# Substitutions in a minibinder against a fumarylacetoacetase-like protein

Target, a fumarylacetoacetase-like C-terminal domain-containing protein from Betaproteobacteria (possibly a single domain): MTVASLPVAGTVYGVVMNDRVSVERLGAAAAEAPYKGAPKAPVLYIKPANTLVGEGAAVRLPAGEARVEVAATVGIVIGAPAARRTPADALETVAGYLLVADLSLPHASYYRPAIREKCFDSACPVAARVVPAAEAGSLARLTLRTAFDGLPVAERTLADLLRDVPQLIADVSEFMTLQTGDVLLVGVEYQSPQAAPGTQVHIAGGALGALTFSIAEETR

Starting binder: GEKVSKEDQARLFRYWNEIFKRRNYGDENAQIFIDLWDEYAYYDEDGFLYVPKEISIEEFERRLESQ

Modelled complex:
Amino acid sequence: MTVASLPVAGTVYGVVMNDRVSVERLGAAAAEAPYKGAPKAPVLYIKPANTLVGEGAAVRLPAGEARVEVAATVGIVIGAPAARRTPADALETVAGYLLVADLSLPHASYYRPAIREKCFDSACPVAARVVPAAEAGSLARLTLRTAFDGLPVAERTLADLLRDVPQLIADVSEFMTLQTGDVLLVGVEYQSPQAAPGTQVHIAGGALGALTFSIAEETR
Amino acid sequence: GEKVSKEDQARLFRYWNEIFKRRNYGDENAQIFIDLWDEYAYYDEDGFLYVPKEISIEEFERRLESQ
């Protein structure tokens, strides 16, 4: 990993089950314990600093792993401390948005934090630039398009978030302060497309630009 | 497992960067902590985290102070 600074100064959090497609895909599986349906409050996970890599990076999967889920998402970059915000004032805390690939090793359950699957080194490629909120426009108009080796594999709308940006900040900031520099991912689609070692990944994020990285063939 | 308040959950998340840093420097306790959390932690339908007693916030903070 280069020593060049990434556009992430704080902690990266993600949220579980924040879009209609994921709730639909989880369907009958969500009726099983410990979940008896979609979570009623925001359920967070973390992408620790060791996971963050920049544009053009080579992602290295842990030894023996043949597949990785590639979930295109967007990070809300916090520009001022957010504590106990309302939806009406939450956007005042937003500096901008960042295109992110939230990588996960395949796993059968959505009810666990999935630490091993989500927190391996290089598991969170981020685009080179935070796009200021005024420049980005509405995320609801955004479609993220993922290609493996130049072949389209997924499209993801951000129009179907269960908690949109103001609501998500409000709900999370009820129980924690989001600090300046923190990044709150708006969530990932359940069962995102899987890549193998050797894949070149391109995510087109419209107004948020693009993110390119590769899944490395093996550790040197 | 032990139910973790939302406030304590937020505190745990702030420590995770340190946990992974220690694991990367070969700290066996950090690796054990990660393994226990990965195996046993889960969220209930109201979004509360449950963890085994071995990785409670109090035990984690105690181990950090003893280092």
């Amino acid at each position: 990993m280069t020593v060049a600074s990434l556009p992430v100064a704080g902690t990266v959090y993600g949220v579980v089950m924040n879009d209609r497609v994921s709730v639909e895909r989880l369907g009958a599986a969500a009726a099983e314990a410990p979940y008896k349906g979609a979570p009623k409050a925001p359920v967070l996970y973390i992408k620790p600093a060791n996971t963050l890599v920049g544009e053009g990076a080579a992602v290295r999967l842990p030894a023996g792993e043949a597949r990785v889920e590639v979930a295109a998402t967007v990070g809300i970059v916090i520009g001022a401390p957010a504590a106990r915000r309302t939806p009406a004032d939450a956007l005042e805390t937003v500096a901008g948005y960042l295109l992110v690939a939230d990588l996960s090793l395949p796993h059968a359950s959505y009810y666990r934090p999935a630490i091993r699957e989500k927190c391996f080194d290089s598991a969170c490629p981020v685009a080179a630039r935070v796009v200021p909120a005024a420049e980005a426009g509405s995320l609801a108009r955004l479609t993220l398009r993922t290609a493996f080796d130049g072949l389209p594999v997924a499209e993801r709308t951000l129009a179907d978030l269960l908690r949109d940006v103001p609501q998500l900040i409000a709900d999370v900031s009820e129980f924690m302060t989001l600090q300046t520099g923190d990044v709150l991912l708006v969530g990932v689609e359940y069962q995102s497309p899987q890549a193998a070692p050797g894949t070149q990944v391109h995510i087109a994020g419209g107004a948020l630009g693009a993110l390119t990285f590769s899944i490395a063939e093996e550790t040197r | 497992g032990e139910k973790v308040s939302k406030e304590d959950q937020a505190r745990l998340f702030r420590y995770w960067n340190e946990i992974f840093k220690r694991r990367n420097y070969g700290d066996e306790n950090a690796q054990i902590f990660i393994d226990l959390w990965d195996e046993y932690a889960y969220y209930d339908e109201d979004g509360f985290l449950y963890v085994p007693k071995e990785i409670s916030i109090e035990e984690f903070e105690r181990r950090l102070e003893s280092q």

Nothing was measured experimentally; all structures and binding effects are computational predictions.

## Step 1: L49P

Binder L49, in strand 2, only grazed target P113. Predicted binding was greatly diminished by proline, and the starting design remained the template. No reliable bound arrangement emerged, perhaps because proline lacks a backbone NH and disrupted the strand.

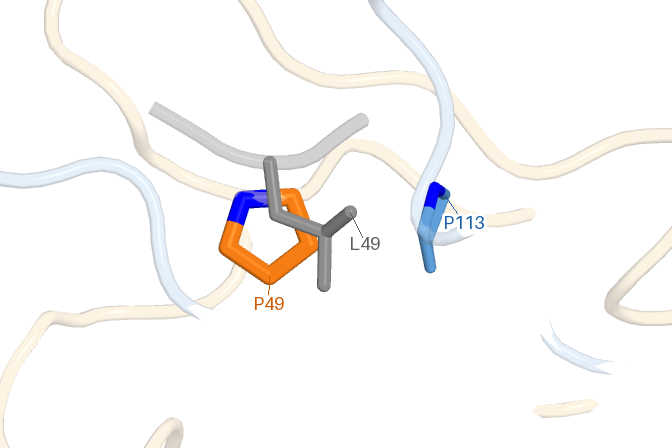
L49P near target P113, with the old side chain gray, the new one orange and target residues blue. Each close-up shows one of several predicted models, with close polar atoms joined by dashes; the description keeps to bonds found in a majority of the models.

## Step 2: W37V

Binder W37, in helix 2, rested against target I115. The affinity predicted with valine exceeded the template's, so this became the new template. V37 met target P113 instead, suggesting that a compact hydrophobe suited this patch better than a bulky ring.

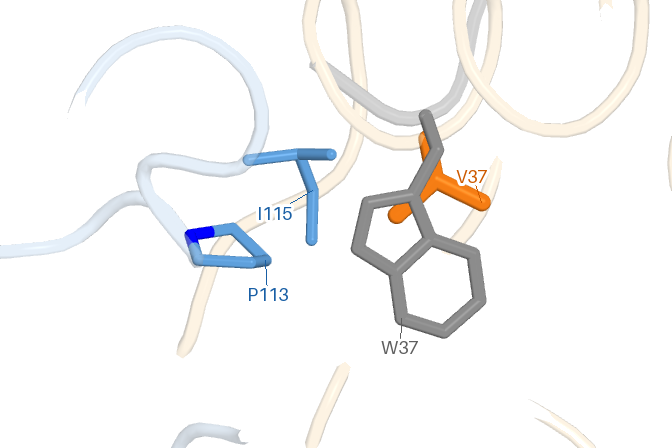
W37V with target P113 and I115.

## Step 3: Q9Y

Binder Q9, in helix 1, had no consistent partner. The computed outcome for tyrosine was a loss, and the template stayed. Y9 reached target F175 and hydrogen-bonded to the L44 backbone, but binder V37 left P113. The added contacts may have cost a better fit elsewhere.

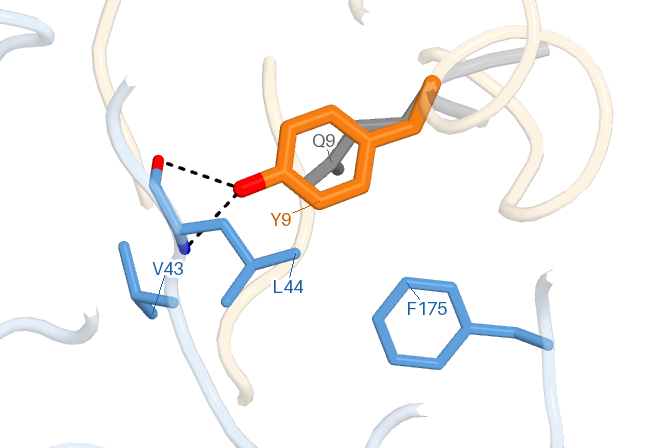
Q9Y with target V43, L44 and F175.

## Step 4: K6W/Y43W

Binder K6, in helix 1, lay against target F175. Binder Y43, in strand 1, touched target V43, R112 and P113 and hydrogen-bonded to the L44 and Y111 backbones. With both tryptophans, the modelled interface became much weaker, and the pair was dropped. The binder could not be placed reliably. Crowding is plausible, but neither substitution can be singled out.

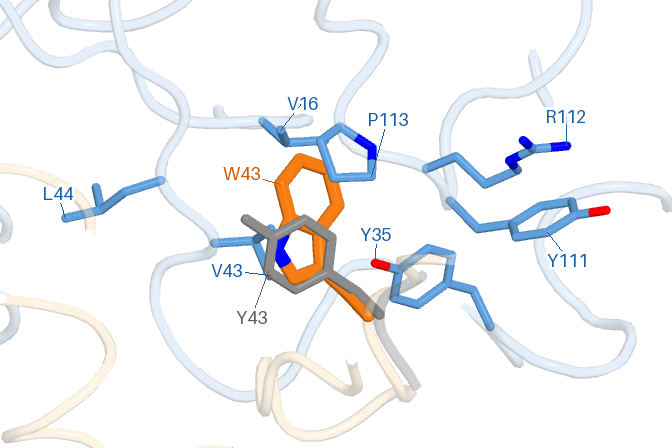
Y43W with target residues including V43, L44, R112 and P113.

## Step 5: K6R

Binder K6, which leaned on target F175, was next changed alone. With arginine, the binder was predicted to hold on about as tightly as the template, which was retained. R6 kept the F175 contact, as might be expected of another long, flexible cation.

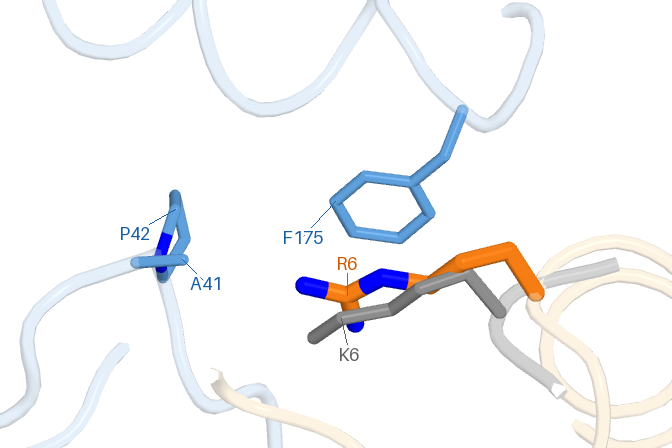
K6R with target A41, P42 and F175.

## Step 6: V37A

Binder V37 sat against target P113. Alanine diminished predicted binding and was not kept. A37 merely brushed target I115, and binder D38 lost its hydrogen bond to that residue's backbone. Alanine was probably too small here, just as tryptophan seemed too large.

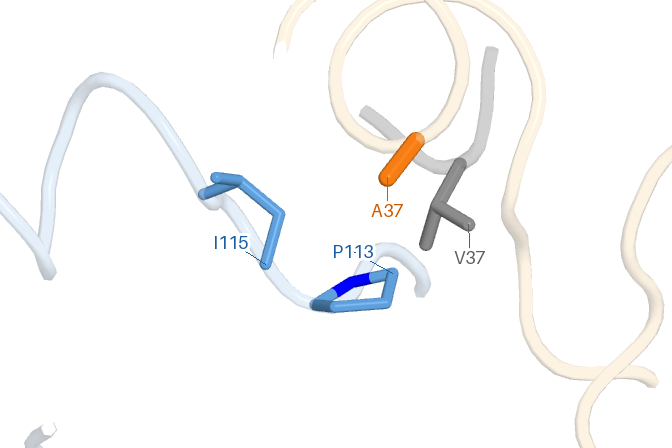
V37A with target P113 and I115.

## Step 7: A41S/D46H

In the binder's loops, A41 touched target P113 and D46 formed a salt bridge with target K40. The pair's predicted affinity trailed the template's, so it was discarded. S41 still met P113, H46 only skimmed target K40 and A41, and binder V37 moved from P113 to I115. Losing the salt bridge may have mattered, though it was not tested alone.

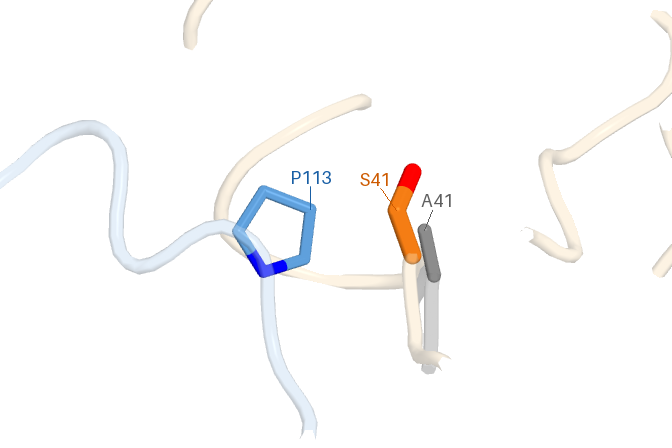
A41S with target P113.

## Step 8: D38R

Binder D38, in helix 2, contacted target I115 and R116 and hydrogen-bonded to their backbones, but lay near the like-charged E117. The computed result for arginine was a wash, leaving the template unchanged. The binder shifted: R38 met target R116, C119 and F120, while binder W16 and F20 left I115. R38 was also close to a like charge, R116, so gains and losses may have cancelled.

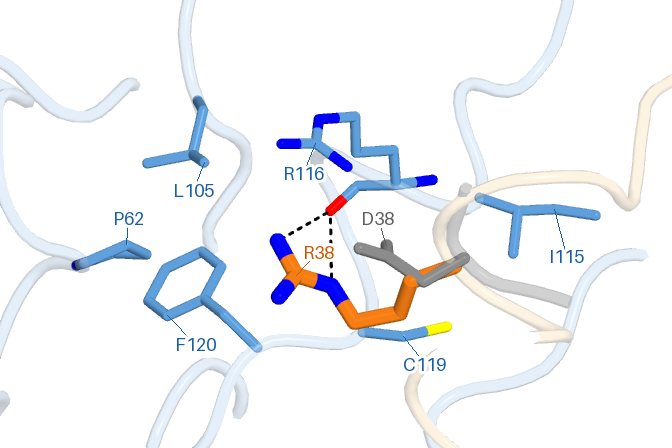
D38R, with the old binder laid onto the new pose, among target I115, R116, C119 and F120.

## Step 9: K21R/N24G

Binder K21, in helix 1, had no lasting contact, and N24, in the following loop, grazed target N50. Under this pair, the modelled interface became stronger, and it became the template.

R21 lay against target A49, and G24 sat lightly by N50 and D121. Binder Y25 now engaged target P62 and R116, while D38 lost its hydrogen bonds to the I115 and R116 backbones. Glycine may have let the loop turn and seat Y25, but the credit belongs to both substitutions together.

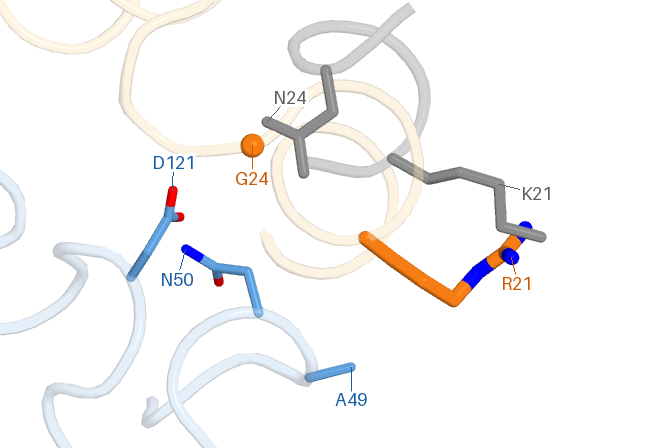
K21R/N24G with target A49, N50 and D121.

## Step 10: K6R

In this template, binder K6 touched target F175 and hydrogen-bonded to the P42 backbone. With arginine, the binder was predicted to grip more tightly, and the substitution was carried forward. R6 lost that bond but spanned target A41 and F175, while binder N17 traded a hydrogen bond to target A49 for contact with I46. Since K6R was neutral in step 5, its benefit apparently depended on the background.

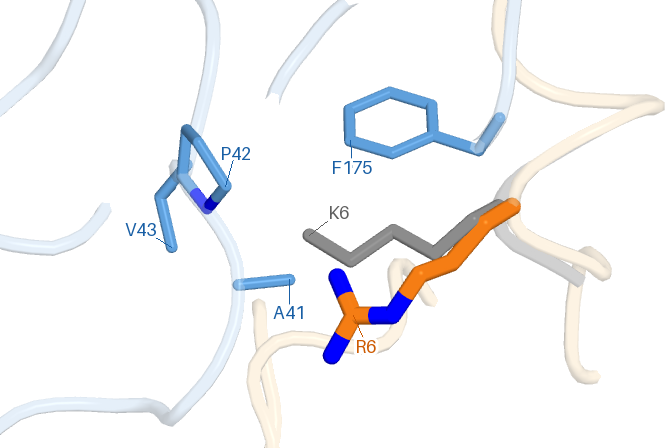
K6R with target A41, P42, V43 and F175.

## Step 11: Y25D

Binder Y25 nestled among target P62, R116, C119 and F120, hydrogen-bonding to the R116 backbone and, through its own backbone, to D121. Aspartate sharply diminished predicted binding and was rejected. D25 found no stable partner, and binder F33 left target I115. A short, charged side chain presumably could not replace the ring on this largely nonpolar surface.

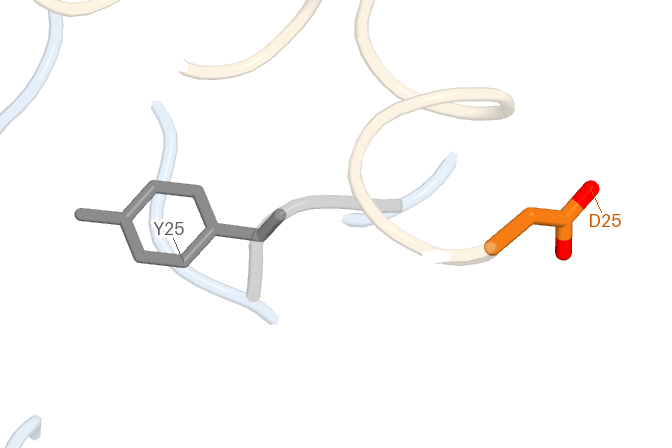
Y25D, with the old binder laid onto the new pose.

## Step 12: Y25W

Tryptophan was next tried in place of binder Y25, with its ring contacts and hydrogen bonds to target R116 and D121. Its predicted affinity fell short of the template's, so tyrosine stayed. W25 still touched target P62, R116, C119 and F120 but lost the hydrogen bonds. The ring probably supplied only part of tyrosine's value.

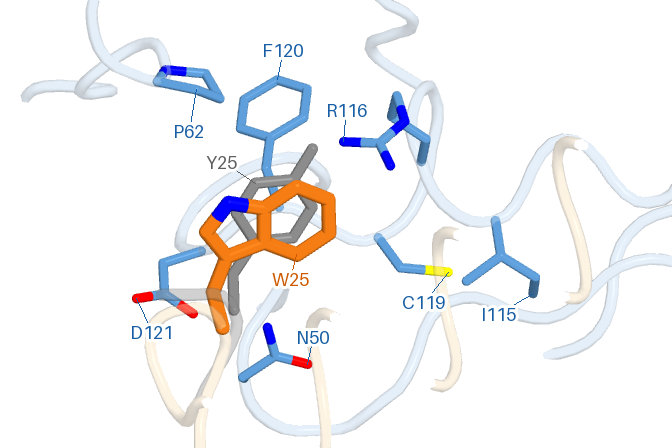
Y25W with target P62, R116, C119, F120 and D121.

## Step 13: E7L/E45Q

Binder E7, in helix 1, grazed target F175, while E45, in a loop, lay against target Y35 and shared a backbone hydrogen bond with P34. The computed outcome was a large loss, and the template stood. L7 still only brushed F175, and Q45 made just glancing contacts from target Y35 to K40. Loosening from that loop may have contributed, but the substitutions were not separated.

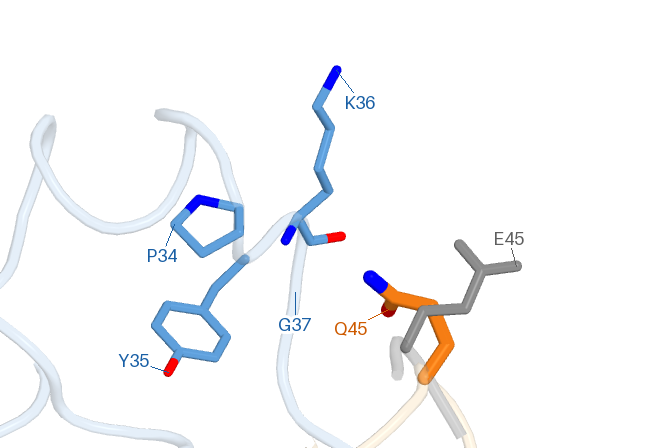
E45Q with target P34, Y35, K36 and G37.

## Step 14: D44I

Binder D44, in strand 1, lightly touched target P34 and Y35. With isoleucine, the modelled interface became far weaker, so it was not adopted. I44 only skimmed target Y111, and binder F33 left I115. These contacts do not explain so large a drop.

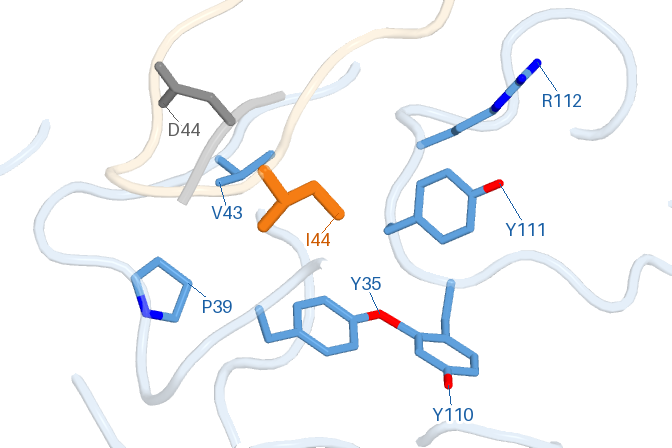
D44I, with the old binder laid onto the new pose, near target Y35, Y111 and R112.

## Step 15: Y25R

Binder Y25, seated against target P62, R116, C119 and F120, was changed to arginine. The binder was predicted to hold on much more loosely, and the template was kept. R25 made no persistent contact, and binder N17 and F33 lost nonpolar contacts, as with aspartate. Neither charge appeared able to replace the ring.

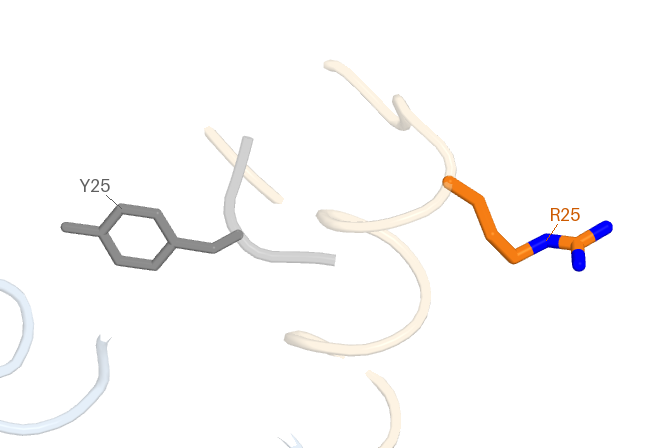
Y25R, with the old binder laid onto the new pose.

## Step 16: R6Y

Binder R6 lay across target A41 and F175. Tyrosine greatly diminished predicted binding, so arginine remained. Y6 touched target P42, L44 and F175 and hydrogen-bonded to the P42 backbone. These contacts do not account for the loss, though a rigid, neutral ring may have suited the site less than a flexible cation.

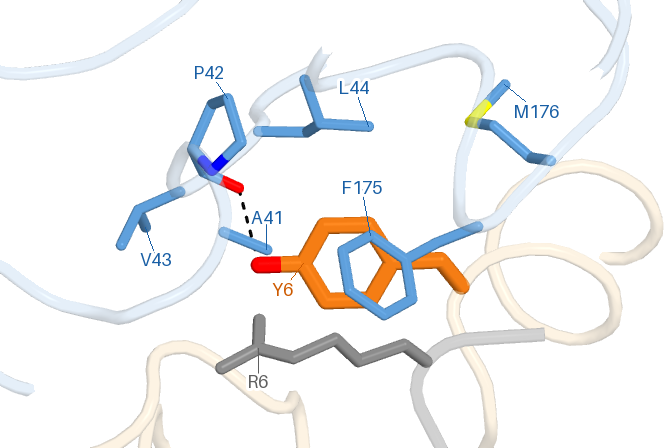
R6Y with target A41, P42, L44 and F175.

## The resulting design

The best design, from step 10, carried K6R/K21R/N24G/W37V. It was predicted to bind far better than the start, with a confidently modelled interface.

Final binder: GEKVSREDQARLFRYWNEIFRRRGYGDENAQIFIDLVDEYAYYDEDGFLYVPKEISIEEFERRLESQ

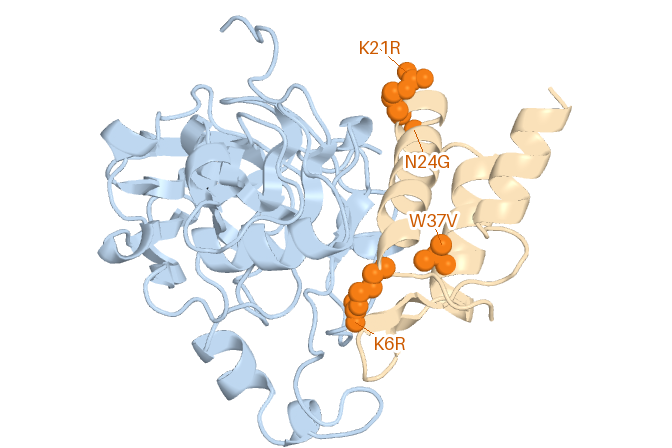
The final complex, with the target pale blue, the binder pale orange and side chains that differ from the start as orange spheres.

## What the predictions favor

The modelled interface rested on a nonpolar core. Binder F13, W16 and F20 covered target Y13, L44, I46, P48 and I115, with F33 and I34 also meeting I115. Binder Y43 lay against target Y35, V43, R112 and P113, while D35 and D38 formed salt bridges with target R116. Most of these positions were never varied alone.

The predictions favor tyrosine at binder position 25, offering both a ring and a hydroxyl to the site around target P62, R116, C119 and F120. They favor a compact hydrophobe, valine, at 37 against target P113 and I115. They also favor R21 with G24 and, in that background, arginine at 6 beside target F175.

They disfavor either charge or tryptophan at binder position 25, alanine or tryptophan at 37, tyrosine at 6 or 9, isoleucine at 44 and proline at 49. The pairs K6W/Y43W, A41S/D46H and E7L/E45Q also lowered predicted binding.